# Shaping a minibinder for a four-helix bundle

A lone cysteine sits among the leucines and glutamates of a largely helical site on our target, a four-helix bundle protein from an Omnitrophica bacterium.

Target sequence: MQEASYKKLIAYQKSFDLVKRVYKLTGSFPKAELYGIVSQIRRASVSVPINIAEGYMRGTKEYRQFLKIALGSSAEVETLLCLSKELNFVSSLEYEKIYGINLEVIDHIHK

Starting 71-residue minibinder: MEFSLDRLLRRLEYRPMSVGALEILLRVIKEKAGISESVKRKVARFLRKQLRDHPKKDQERIMRRFREVFS

All structures and binding effects here are predictions, not measurements. Each candidate mutates the best design so far, the incumbent. Mutated residues belong to the binder, and the residues they touch belong to the target.

## 1. R27W

Arg27, in helix 2, forms a salt bridge with Glu33. How does tryptophan compare?

Result: Predicted binding is far weaker, and the starting design stays. No reliable pose emerges, so we can only suspect that the bulky ring fits poorly beside this acid.

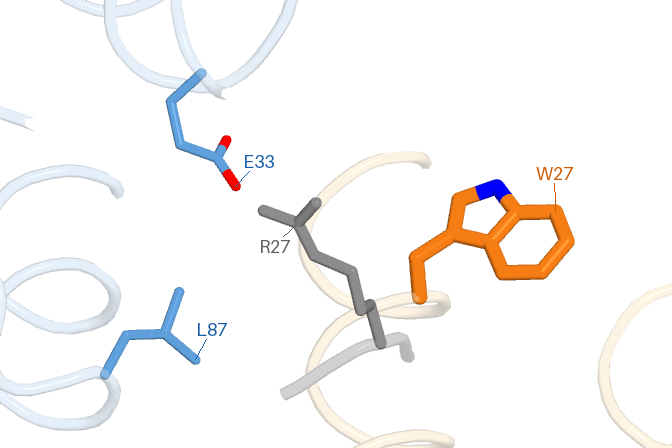
R27W near Glu33 and Leu87, with the old side chain gray, the new one orange and target residues blue. The close-ups each come from a single predicted structure, whose polar contacts are dashed; the text counts only contacts that most of the models share.

## 2. A21T

Ala21, in helix 2, only grazes Gln40, Glu76, Leu80 and Leu83. Is threonine an upgrade?

Result: Yes, a predicted upgrade, and the new incumbent. Thr21 hydrogen-bonds to Gln40 and Glu76 and packs against Glu76 and Leu80, although the binder's Ile24 loses Leu83. A hydroxyl paired with a methyl probably suits this partly polar, partly greasy spot.

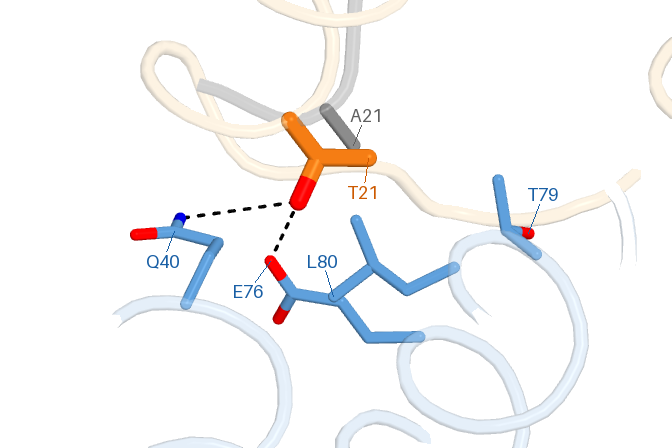
A21T among Gln40, Glu76, Thr79 and Leu80.

## 3. L25F

Leu25, in helix 2, now scarcely reaches Leu83. Would phenylalanine hurt the grip?

Result: No, it is predicted to improve it, and we keep it. Phe25 packs against Leu83, as the binder's Ile24 does once more. Better hydrophobic packing apparently outweighs two losses: binder Arg7's salt bridge to Glu86 and binder Arg11's hydrogen bond to Tyr95.

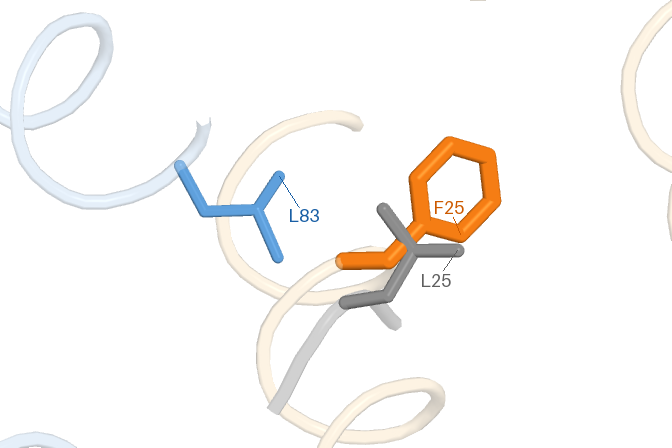
L25F beside Leu83.

## 4. F3Y/L12R/I24L

Loop residue Phe3 rests on Glu86, Leu12 in helix 1 on Thr79, and Ile24 in helix 2 on Ile37, Gln40 and Leu83. How does this candidate compare?

Result: Modelled binding is weaker, so the incumbent stays. The pose shifts, Tyr3 and Arg12 find no steady partners, and Leu24 touches Gly36, Ile37 and Gln40 but not Leu83. Binder Arg11 loses Cys82 and binder Arg15 its salt bridge to Glu78, which new packing elsewhere seemingly cannot offset. No single mutation can be blamed.

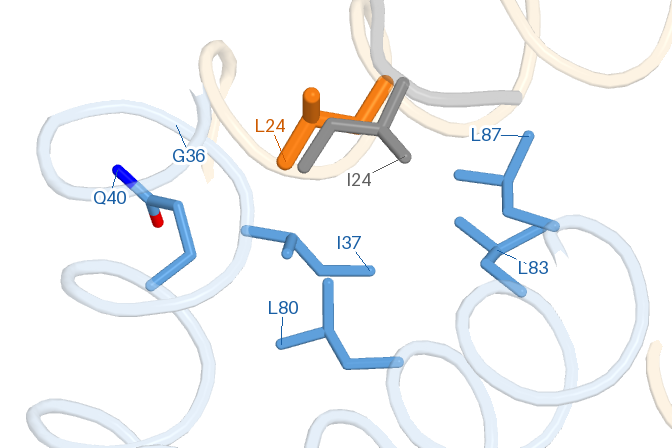
I24L amid Gly36, Ile37, Gln40 and Leu83.

## 5. F25W

Phe25 lies against Leu83. Is a larger ring an upgrade?

Result: No, a predicted downgrade, which we discard. Trp25 still touches Leu83 and binder Arg7 regains Glu86, but binder Ile24 loses Leu83. The indole may crowd its neighbour off that leucine.

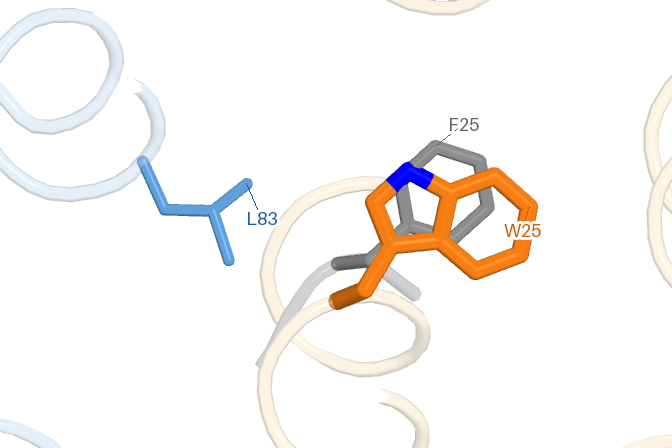
F25W beside Leu83.

## 6. R52A

Arg52, in helix 3, has no steady target partner. Would alanine hurt the grip?

Result: No, predicted binding holds about steady, and the incumbent remains. Ala52 is also out of contact, which likely explains the tie, although binder Arg11 recovers its hydrogen bond to Tyr95.

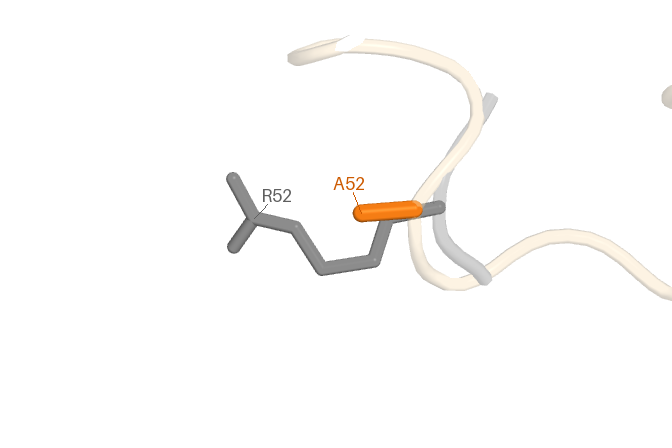
R52A, with no target residue close enough to draw.

## 7. R27Q/K30E/E31Q/R61E

In helix 2, Arg27 pairs with Glu33 and Glu31 brushes Leu87. Neither nearby Lys30 nor Arg61 in helix 4 holds a contact. How does this candidate compare?

Result: It is predicted to bind more tightly and becomes the incumbent. Gln27 hydrogen-bonds to Glu33, both glutamines pack against Leu87, and the new glutamates stay unengaged. Binder Ile24 adds Gly36 and Leu80, while binder Arg11 regains Tyr95. Neutral amides may sit more comfortably beside a leucine than charges do, but credit belongs to the whole set.

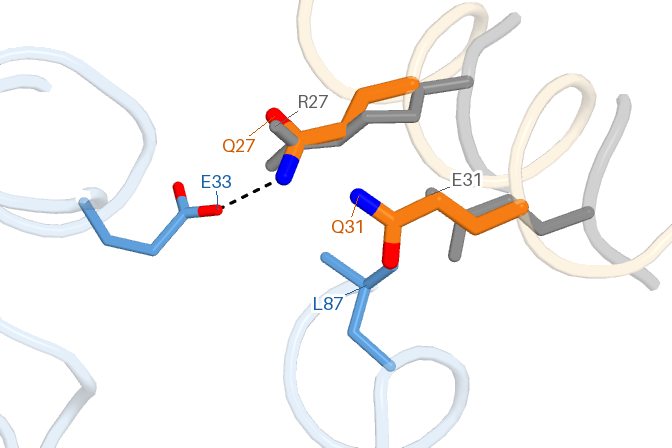
R27Q/E31Q near Glu33 and Leu87.

## 8. I62V

Ile62, in helix 4, makes no lasting target contact. Is valine an upgrade?

Result: No, more of a predicted sidegrade, so we keep Ile62. Val62 is equally remote, and one methyl group there presumably matters little.

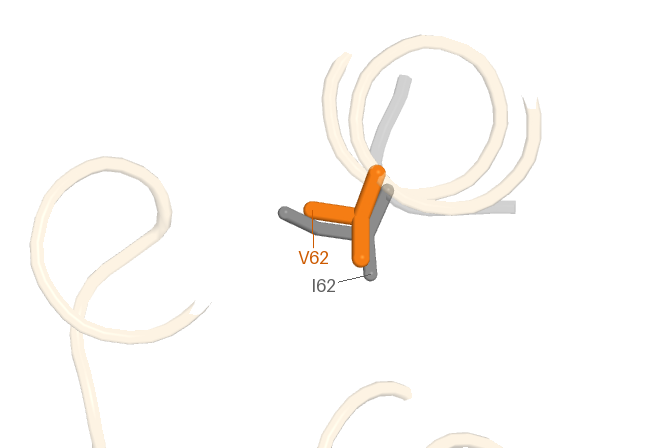
I62V, with no target residue in range.

## 9. E23L/I29V/D53H

Glu23 and Ile29 in helix 2, and Asp53 in a loop, all lack steady partners. Would these mutations hurt the grip?

Result: No, the modelled grip improves, giving a new incumbent. None of the replacements engages the target, so contacts do not explain the gain. Removing negative charge near an acidic site is one possibility.

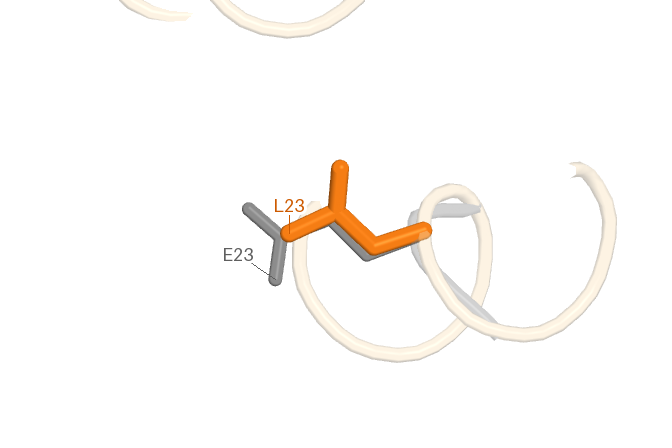
E23L, with no target residue near enough to show.

## 10. G20F

Gly20, in helix 2, just skims Gln40. How does phenylalanine compare?

Result: Computed binding is far weaker, and Gly20 stays. Phe20 packs against Gln40, but binder Ile24 loses Gly36 and Leu80. The ring probably wedges the helices apart, so its new contact comes at a high price.

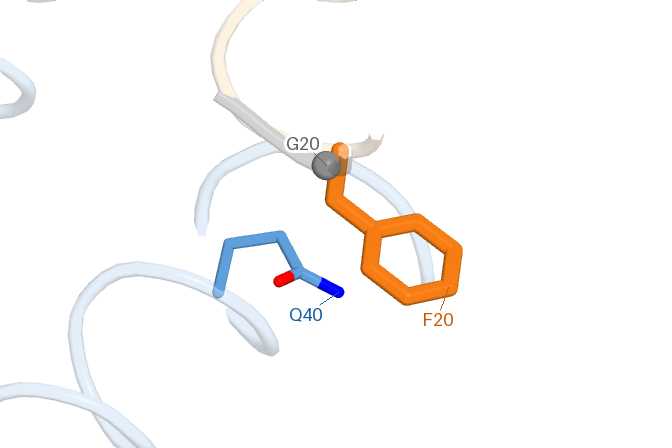
G20F beside Gln40.

## 11. R15P

Loop residue Arg15 lies along Glu78 and forms a salt bridge with it. Is proline an upgrade?

Result: No, a large predicted downgrade, which we reject. Pro15 touches Ala75 instead, binder Met17 gains Thr79, and binder Ile24 loses Leu80. Losing the charge pair is the likely cost, perhaps compounded by a stiffer loop.

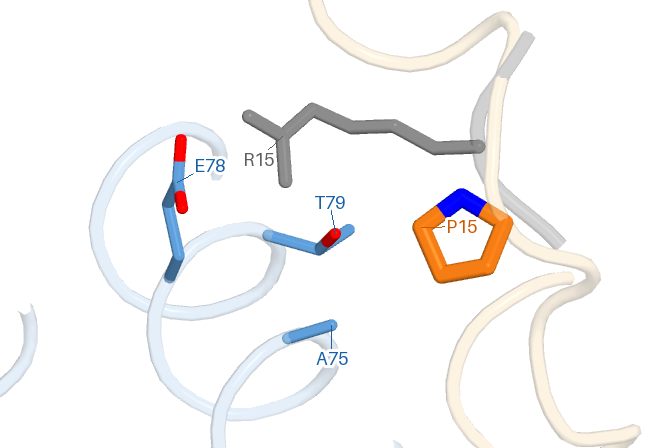
R15P near Ala75, Glu78 and Thr79.

## 12. S36T

Ser36 sits in a loop without a steady target contact. Would threonine hurt the grip?

Result: No, predicted binding is about the same, and the incumbent stands. Thr36 finds no partner either, so its extra methyl seems immaterial.

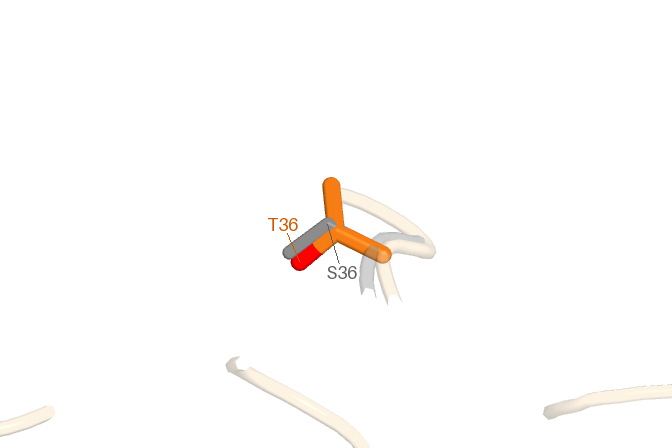
S36T, with no target residue close by.

## 13. L12F/R15A/T21I/I35K

Leu12 touches Thr79, Arg15 pairs with Glu78, and Thr21 hydrogen-bonds to Glu76 while touching Thr79 and Leu80. Loop residue Ile35 is unengaged. How does this candidate compare?

Result: Predicted binding is far weaker, so we pass. Phe12 adds Cys82, but Ala15 and Lys35 hold nothing. Ile21 packs against Glu76 and Leu80 without hydrogen bonding, while binder Ser18 loses its bond to Glu76 and binder Ile24 loses Leu80. Leaving the target's acids unpaired plausibly hurts, though no mutation is isolated.

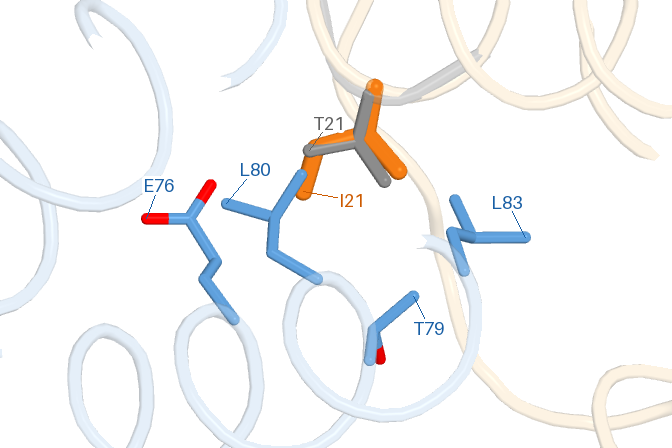
T21I among Glu76, Thr79, Leu80 and Leu83.

## 14. L8F/T21V/I24S

Leu8, in helix 1, touches Leu83. Thr21 holds Glu76, Thr79 and Leu80, and Ile24 covers Gly36, Ile37, Leu80 and Leu83. Is this combination an upgrade?

Result: No, a steep predicted downgrade, and the incumbent stays. The pose shifts: Phe8 adds Thr79, Val21 moves to Gly36, Ile37 and Gln40, and Ser24 hydrogen-bonds to Glu33 while touching Ile37. Binder Arg11 trades Cys82 and Tyr95 for Glu78. Losing both the hydroxyl at 21 and the hydrophobic bulk at 24 may unseat helix 2.

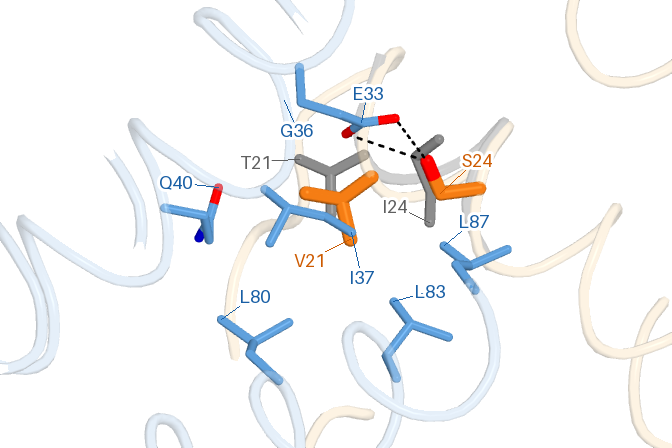
T21V/I24S near Glu33, Gly36, Ile37 and Gln40, with the old binder laid onto the new pose.

## 15. R11E/I24Y/F25Y

Arg11, in helix 1, rests on Cys82 and hydrogen-bonds to Tyr95. Ile24 covers its hydrophobic patch, while Phe25 now only brushes Leu83. Would these mutations hurt the grip?

Result: Yes, predicted binding weakens sharply, and we drop them. With no trustworthy pose, contacts cannot tell us why. An added acid near glutamates and bulky, polar rings among leucines are both suspects.

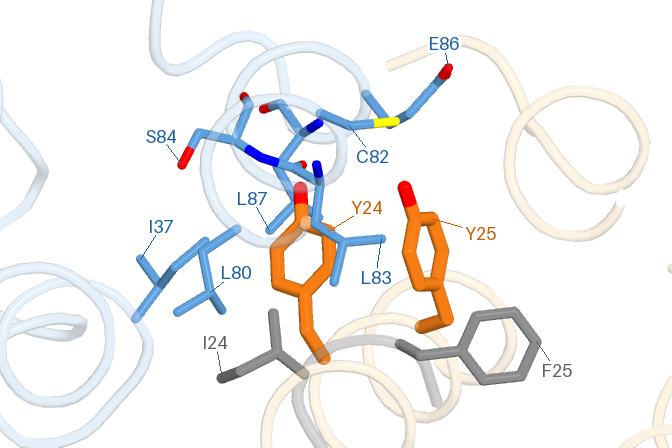
I24Y/F25Y near Ile37, Leu80, Leu83 and Leu87, with the variant laid onto the earlier pose.

## 16. R7E

Arg7, in helix 1, only lightly touches Glu86. How does glutamate compare?

Result: Modelled binding is far weaker, so Arg7 stays. Glu7 has no steady partner, and binder Ile24 loses Leu80. Repulsion from Glu86 is the likely cause, since charges act even without close contact.

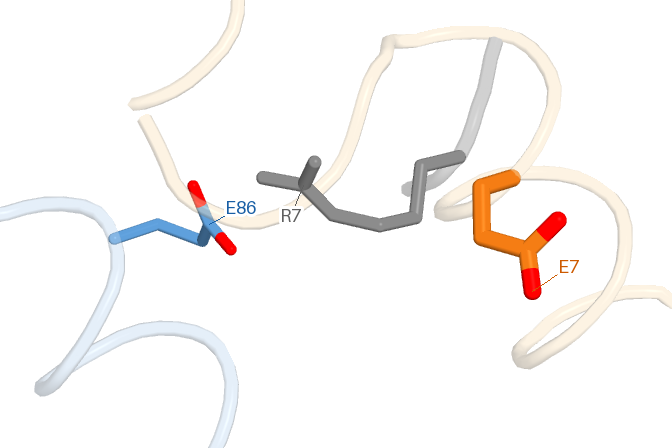
R7E near Glu86.

## 17. I62V

Ile62, in helix 4, still has no target partner. Is valine an upgrade on the present incumbent?

Result: No, again a predicted sidegrade, and Ile62 remains. Val62 makes no contact, which probably accounts for the tie.

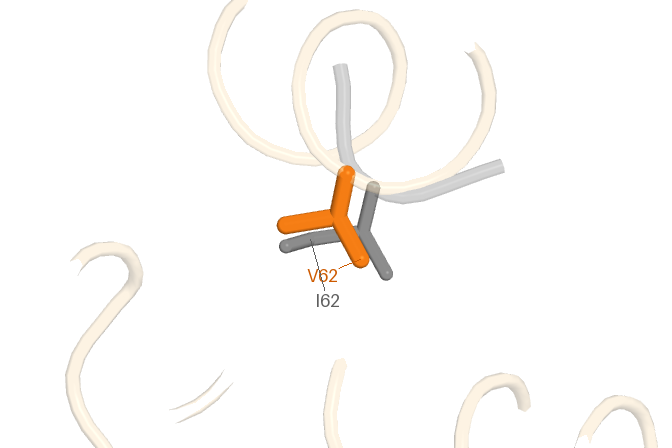
I62V, with no target residue within drawing range.

## What the target wants

The overall best is candidate 9, carrying A21T/E23L/L25F/R27Q/I29V/K30E/E31Q/D53H/R61E. It is predicted to bind far better than the start, with a confidently modelled interface.

Final sequence: MEFSLDRLLRRLEYRPMSVGTLLIFLQVVEQKAGISESVKRKVARFLRKQLRHHPKKDQEEIMRRFREVFS

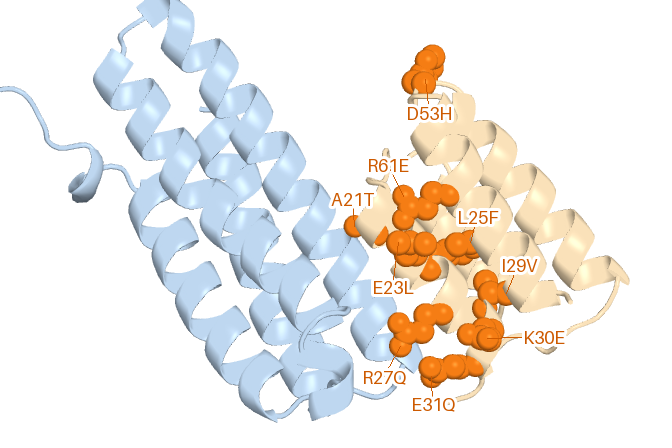
The final complex, with the target pale blue, the binder pale orange and side chains that differ from the start as orange spheres.

The predictions favor a hydrophobic centre, with binder Leu8, Ile24 and Val28 gathered on target Leu83. Ile24 also reaches target Ile37 and Leu80, and many weaker candidates loosen its hold. Binder Phe3 and Leu12 extend the packing to target Glu86 and Thr79, and phenylalanine is preferred at position 25.

Around that centre, they favor polar partners: binder Arg15 for target Glu78, Ser18 and Thr21 for Glu76, Gln27 for Glu33, and Arg11 for Tyr95 and the lone Cys82.

They argue against a ring at binder position 20, tryptophan at 25 or 27, an acid at 7, and giving up the arginine at 15.